# Fitting a minibinder to serine O-acetyltransferase

A tryptophan juts from a helix in a largely nonpolar patch of the target, a bacterial serine O-acetyltransferase. Facing it is a three-helix minibinder of 63 residues. All structures and effects on binding described here are computed predictions, not laboratory measurements.

Target sequence: MGDKFIIVCLWMRKIYGLRKISYLILKMIGVEIPLTVQIGRDVVLAHWATGLVIHGSTIIGNNVTIYQGVTIGRADVNRNRHRKIRIEIQDGAILCAGAKILCAGDELIVGQYSVVGANSVLLNSTEKRSVWAGIPATKISQA

Starting binder: GEESAKEVAKLMLELYLAMKNGEDAEEQAQKLIDFVLKNAKDDEKEEVSEQANSFMNMIKADQ

In silico complex, binder last:
């Protein structure tokens, strides 16, 4: 049921007059998705999006699945904090529970259909269809 | 307007509570969707309607 409520919030976010209400409702239940985040179609934010925090410079493609507890953010927050970054979660990617997607440079891309394993810390872009896990995450397979 | 925004927020909160408490949310979801469709801009109505139908089918399949 919680996943379905989140789907309503994402749907209303795409409706111009309602996107701010959707943001405020999500924030009230502890889900941080800034209005600057672009979100594609058919995105699933699993398990009430519990503990999900997404950096405002993030673009999420179509058919992306993001589990609870995922953080998408900056790796170097105490240095060059004003530098613009870009984070892209490409179509079909899966961010498993508790994964940390942390952009250390100017850009981090989670490639199409790639998987970032549970509780992993990803500091580098992934190739498409690759599986990454660990702390720090490394590639463990390729489809 | 402002009254439409307050009604949407109210309907969203009612839906949230129904789902969080494990209650049947179909009527609450339908009320929200009906209100959003009623107030959608003409150039958004078709897309909003398609997404609403997809969501309601998902709700009905679980119940």
């Amino acid at each position: 049921m919680g996943d379905k409520f989140i789907i309503v919030c994402l749907w209303m976010r795409k409706i111009y007059g309602l996107r701010k209400i959707s943001y405020l409702i999500l924030k009230m239940i502890g889900v941080e998705i800034p209005l600057t985040v672009q979100i594609g179609r058919d995105v699933v934010l699993a398990h009430w999006a519990t503990g999900l925090v997404i950096h405002g410079s993030t673009i999420i493609g179509n058919n992306v699945t993001i589990y609870q507890g995922v953080t998408i953010g900056r790796a170097d927050v105490n240095r060059n904090r004003h530098r613009k970054i870009r984070i892209e979660i490409q179509d079909g990617a899966i961010l498993c529970a508790g994964a940390k997607i942390l952009c250390a440079g100017d850009e981090l891309i989670v490639g199409q259909y790639s998987v970032v394993g549970a509780n992993s810390v990803l500091l580098n872009s992934t190739e498409k269809r690759s599986v990454w896990a660990g702390i720090p995450a490394t590639k463990i397979s390729q489809a | 307007g402002e009254e439409s925004a307050k009604e949407v927020a109210k309907l969203m909160l009612e839906l949230y509570l129904a789902m969080k408490n494990g209650e049947d949310a179909e009527e609450q979801a339908q009320k929200l969707i009906d209100f959003v469709l009623k107030n959608a801009k003409d150039d958004e109505k078709e897309e909003v309607s398609e997404q609403a139908n997809s969501f309601m089918n998902m709700i009905k399949a679980d119940q």

Each candidate mutates the current lead, the best binder so far, and is compared with it.

## 1. Proline in place of Ala25

The binder's Ala25, in helix 2, only grazes target Met1. Should I expect proline to boost binding?

Yes, a boost is predicted, and this becomes the lead. Proline rests against Met1, its ring probably offering more nonpolar surface. Binder Ala5 also gains contact with target Ile21, and binder Val36 with target Met12.

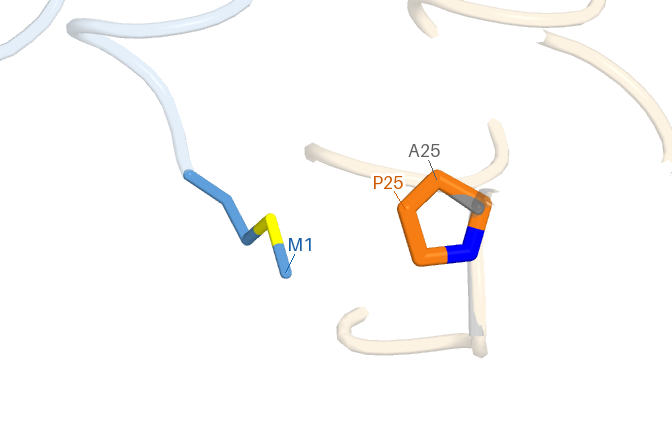
Proline (new, orange) in place of Ala25 (old, gray), beside target Met1 (blue). Dashes in these pictures mark polar contacts in a single prediction; only those that persist from model to model count as bonds in the text.

## 2. Methionine in place of Leu15

Leu15, in helix 1, lies against target Phe5 and Val8. Is methionine a gain or a loss?

A predicted loss, so leucine stays. Methionine keeps both contacts, but binder Glu44 loses its hydrogen bond to the backbone of target Tyr16. The more flexible chain may seat the binder less firmly.

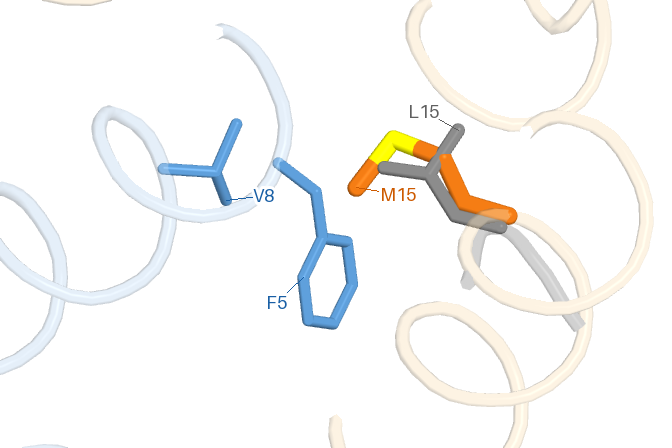
Methionine in place of Leu15, with target Phe5 and Val8.

## 3. Phenylalanine in place of Tyr16

The binder's Tyr16, in helix 1, touches target Phe5, Ile29 and Trp48. Is binding lower or higher with phenylalanine?

Far lower in the prediction, so tyrosine stays. The binder cannot be placed reliably. Only the hydroxyl is removed, which suggests it matters, though the contacts do not show why.

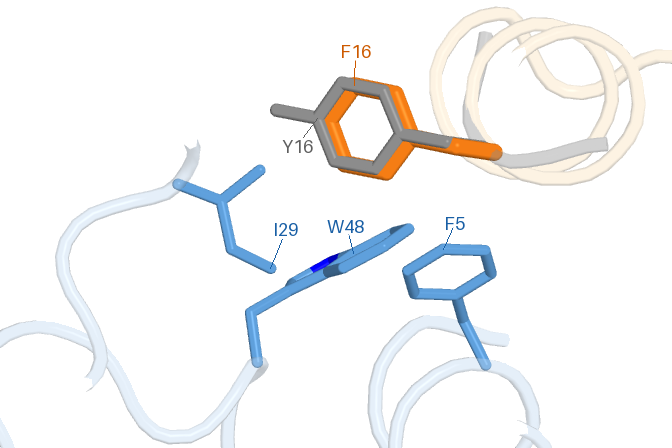
Phenylalanine in place of Tyr16, with target Phe5, Ile29 and Trp48.

## 4. Aspartate in place of Pro25

Pro25 leans on target Met1. What verdict does aspartate get?

Unfavourable; modelled binding goes down, and proline remains. Aspartate trades the Met1 contact for a salt bridge with target Lys4, while binder Met58 loses contact with that lysine. Nonpolar packing seems worth more here than a charge pair.

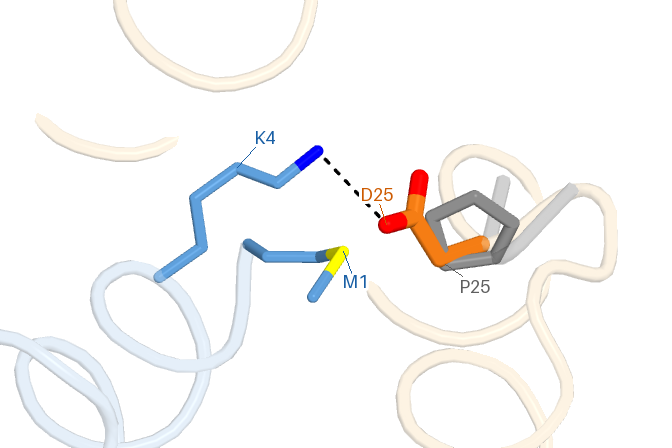
Aspartate in place of Pro25, with target Met1 and Lys4.

## 5. Phenylalanine in place of Lys20

Lys20, in helix 1, lies against target Trp48. Up, down or flat: binding with phenylalanine?

Sharply down, as computed, and the mutation is dropped. No trustworthy arrangement of the complex emerges. The position may need a flexible, positively charged side chain beside the tryptophan ring.

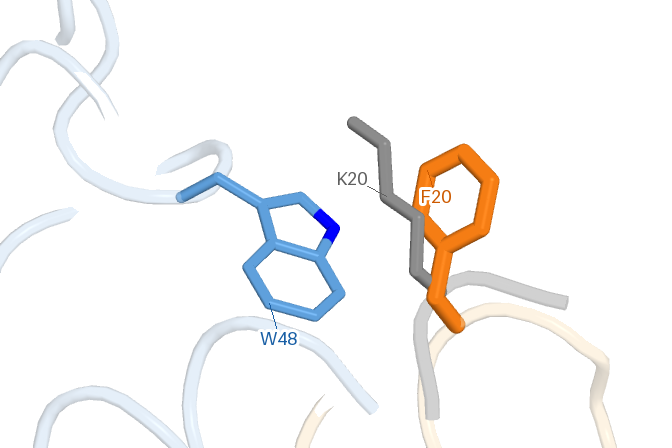
Phenylalanine in place of Lys20, with target Trp48.

## 6. Arginine in place of Lys20

Lys20 still meets target Trp48. Should I expect arginine to strengthen binding?

Yes, a gain is predicted, and arginine joins the lead. It keeps the Trp48 contact, and binder Asp62 now touches target Met1. Arginine retains the positive charge that phenylalanine lacks, and its flat guanidinium group may suit the ring better than lysine's amine.

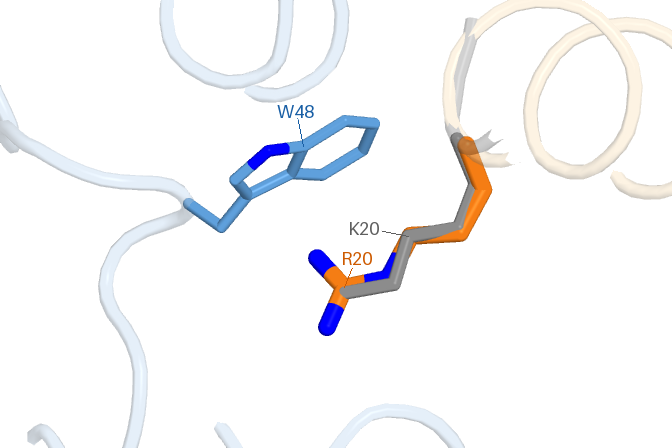
Arginine in place of Lys20, with target Trp48.

## 7. Isoleucine in place of Val8

The binder's Val8, in helix 1, nestles against target Leu18 and Ile21. Would you call isoleucine a gain or a loss?

A modelled loss, so valine stays. Both contacts persist, but binder Lys41 parts from target Tyr16, and binder Asp62 from target Met1. The extra carbon finds no new partner and may nudge this lead out of position.

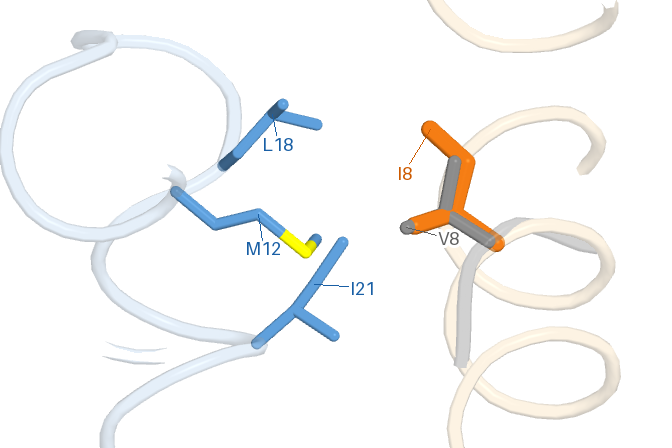
Isoleucine in place of Val8, with target Met12, Leu18 and Ile21.

## 8. Methionine in place of Asp62

Asp62, in the binder's tail, touches target Met1 and Lys4, forming a salt bridge with the lysine. Is binding lower or higher with methionine?

Predicted binding is much lower, and aspartate is kept. The binder's placement becomes uncertain. Neutral methionine cannot form the salt bridge, which probably anchors this end.

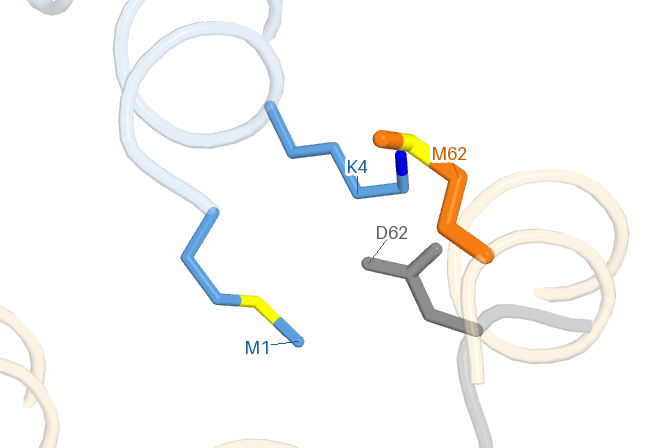
Methionine in place of Asp62, overlaid on the lead's pose, with target Met1 and Lys4.

## 9. Isoleucine in place of Tyr16

The binder's Tyr16 sits among target Phe5, Ile29 and Trp48. What is the verdict on isoleucine?

Strongly unfavourable; computed binding falls steeply, and tyrosine stays. No dependable binding position is found. Since phenylalanine also fares badly, nonpolar character alone seems insufficient, and tyrosine's full length or hydroxyl may be needed.

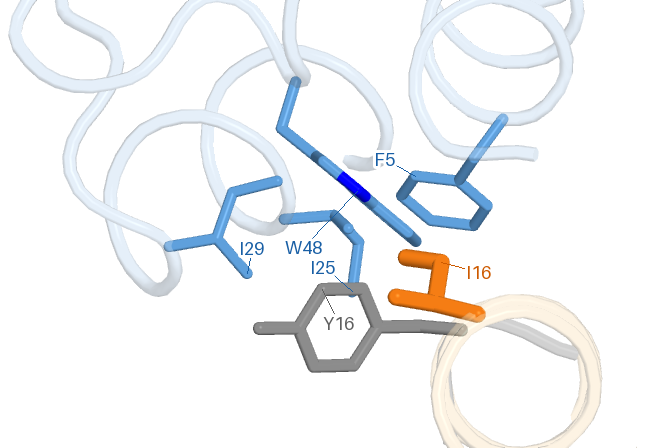
Isoleucine in place of Tyr16, overlaid on the lead's pose, with target Phe5, Ile25, Ile29 and Trp48.

## 10. Isoleucine in place of Phe55

In the current lead, Phe55 of helix 3 touches target Val8. Up, down or flat: binding with isoleucine?

Up by a large predicted margin, making this the lead. Isoleucine meets target Trp11 instead. Binder Leu15 gains contact with target Val8, binder Val36 meets Trp11, and binder Met58 makes a backbone hydrogen bond to target Lys4, although Asp62 leaves target Met1. The smaller side chain plausibly lets all three helices settle against the target.

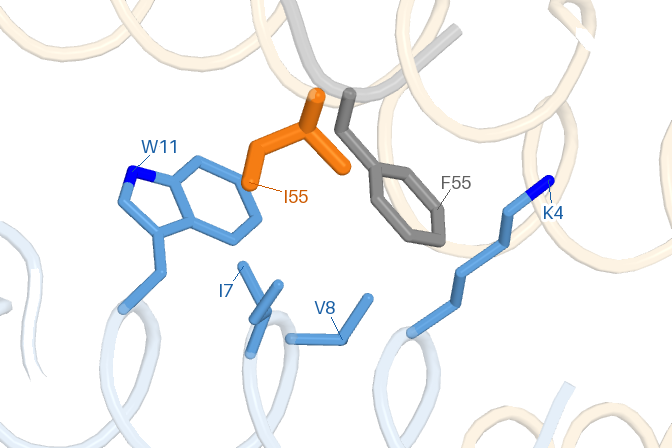
Isoleucine in place of Phe55, with target Lys4, Ile7, Val8 and Trp11.

## 11. Glutamate in place of Gln51

Gln51, in helix 3, touches and hydrogen-bonds to target Trp11. Should I expect a boost from glutamate?

No, expect essentially no change; the lead stands. Glutamate keeps both interactions and adds a salt bridge with target Lys14. The cost of drawing water away from the charges may cancel the benefit.

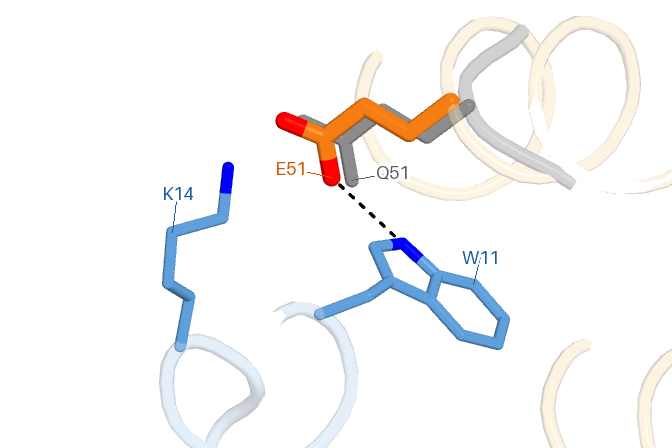
Glutamate in place of Gln51, with target Trp11 and Lys14.

## 12. Glycine in place of Ala52

Ala52, in helix 3, rests on target Trp11. Is glycine a gain or a loss, in your view?

Seemingly neither; the prediction is a wash, and alanine stays. Glycine hardly reaches the ring, so alanine's methyl contact probably contributes little.

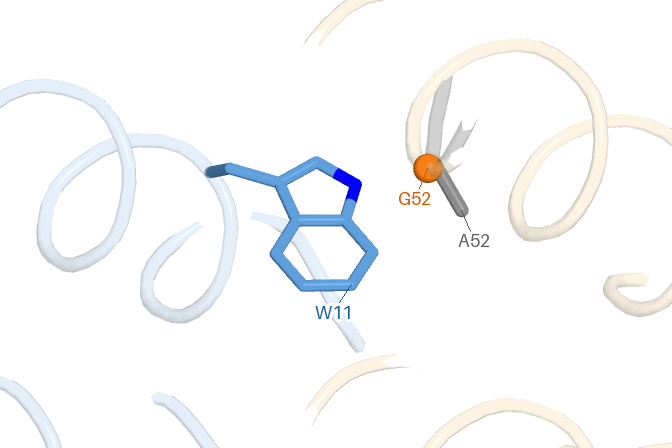
Glycine in place of Ala52, with target Trp11.

## 13. Leucine in place of Met12

The binder's Met12, in helix 1, contacts the target's Cys9, Met12 and Ile25. Is binding lower or higher with leucine?

Neither; it is computed as about the same, so methionine remains. Leucine holds those partners and adds target Phe5. Either side chain apparently fills this nonpolar space adequately.

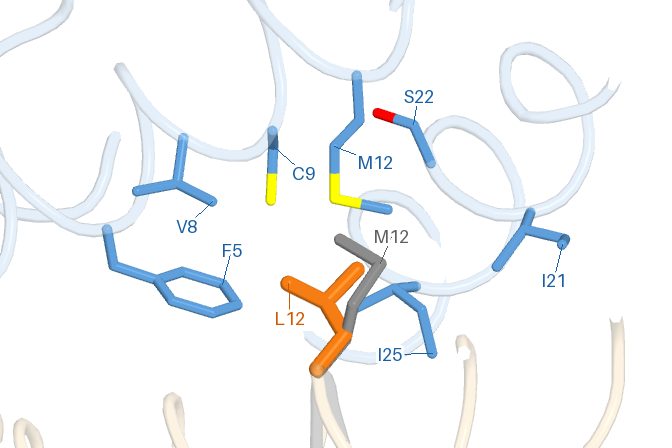
Leucine in place of Met12, with target residues including Phe5, Cys9, Met12 and Ile25.

## 14. Isoleucine in place of Val36

Val36, in helix 2, touches target Trp11 and Leu18. What verdict would you give isoleucine?

Neutral; modelled binding is about flat, and valine stays. Isoleucine also reaches target Met12, while binder Met12 loses target Cys9. The two changes may offset each other.

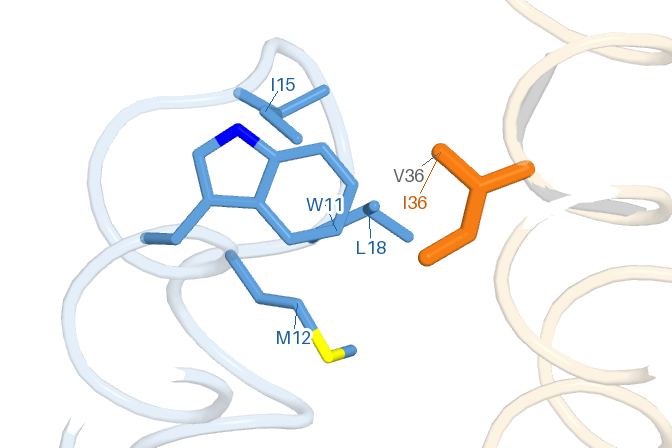
Isoleucine in place of Val36, with target Trp11, Met12, Ile15 and Leu18.

## 15. Valine in place of Asn39

Asn39, in helix 2, has no lasting contact with the target. Up, down or flat: binding with valine?

Roughly flat in the prediction, leaving the lead unchanged. Valine finds no consistent partner either, probably because the position lies outside the interface.

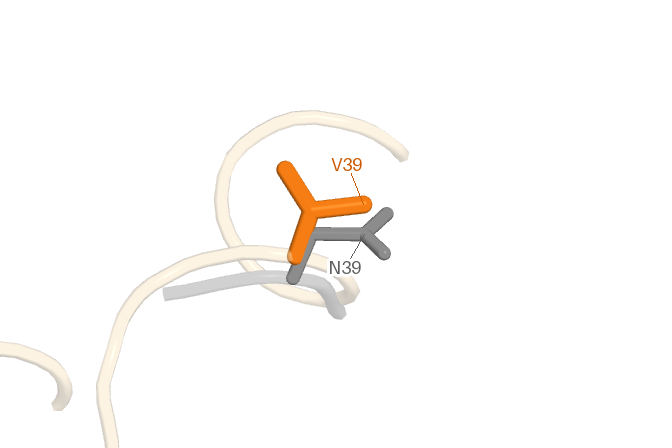
Valine in place of Asn39, with no target residue near enough to draw.

## 16. Glutamine in place of Lys41

Lys41, in a binder loop, leans on target Tyr16. Should I expect glutamine to improve binding?

No, little change is expected, and lysine stays. Glutamine makes the same contact, suggesting that it needs no positive charge.

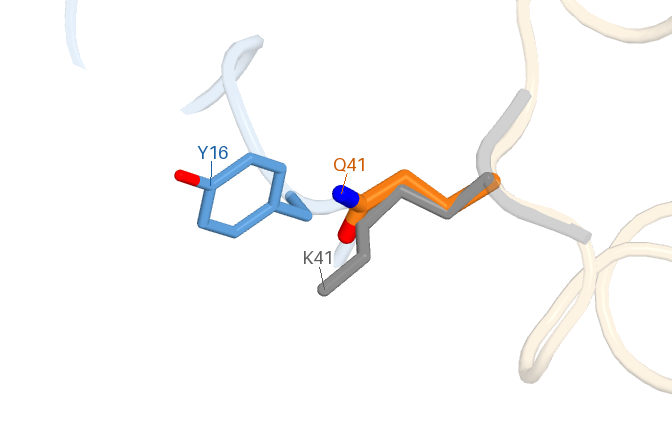
Glutamine in place of Lys41, with target Tyr16.

## 17. Isoleucine in place of Val8, alongside Ile55

The binder's Val8 still touches target Leu18 and Ile21. With Ile55 now present, is isoleucine here a gain or a loss?

A predicted wash, so valine remains. Isoleucine keeps Ile21 but loses Leu18. The extra bulk helps in neither setting, and its earlier cost seems to depend on the surrounding design.

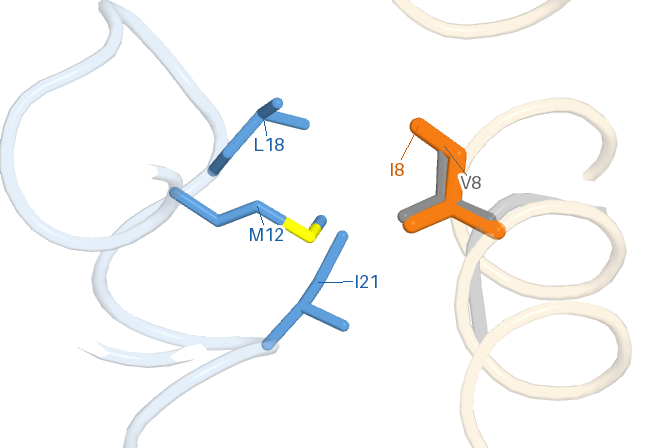
Isoleucine in place of Val8, with target Met12, Leu18 and Ile21.

## What does this target want from a binder?

The best design is candidate 10, carrying Pro25, Arg20 and Ile55. It is predicted to bind far better than the start, with a confidently modelled interface.

Final binder: GEESAKEVAKLMLELYLAMRNGEDPEEQAQKLIDFVLKNAKDDEKEEVSEQANSIMNMIKADQ

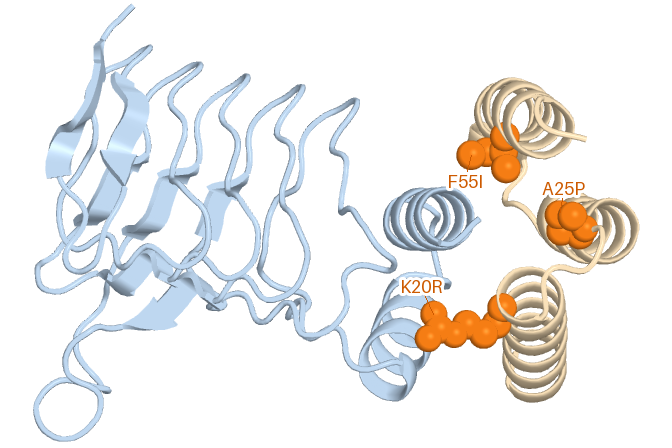
The final complex, with the target pale blue, the binder pale orange and the mutated side chains as orange spheres.

The predictions favour a nonpolar face on helix 1, where binder Val8, Met12, Leu13, Leu15 and Met19 cover a target surface including Phe5, Val8, Ile21 and Ile25. Beside target Trp48, they favour tyrosine at binder position 16 and a positive side chain, preferably arginine, at 20.

Target Trp11 is surrounded by binder Ile33, Val36, Gln51, Ala52 and Ile55, with isoleucine strongly preferred to phenylalanine at 55. Near the target's N-terminus, the favoured residues are proline at 25 against Met1 and aspartate at 62 paired with Lys4.

The predictions argue most against replacing binder Tyr16 or Asp62 with nonpolar residues, or putting phenylalanine at 20. They also disfavour methionine at 15 and aspartate at 25, while isoleucine at 8 is neutral at best. Positions 12, 36, 39, 41, 51 and 52 tolerate the mutations tried, but an added contact or salt bridge does not by itself improve predicted binding.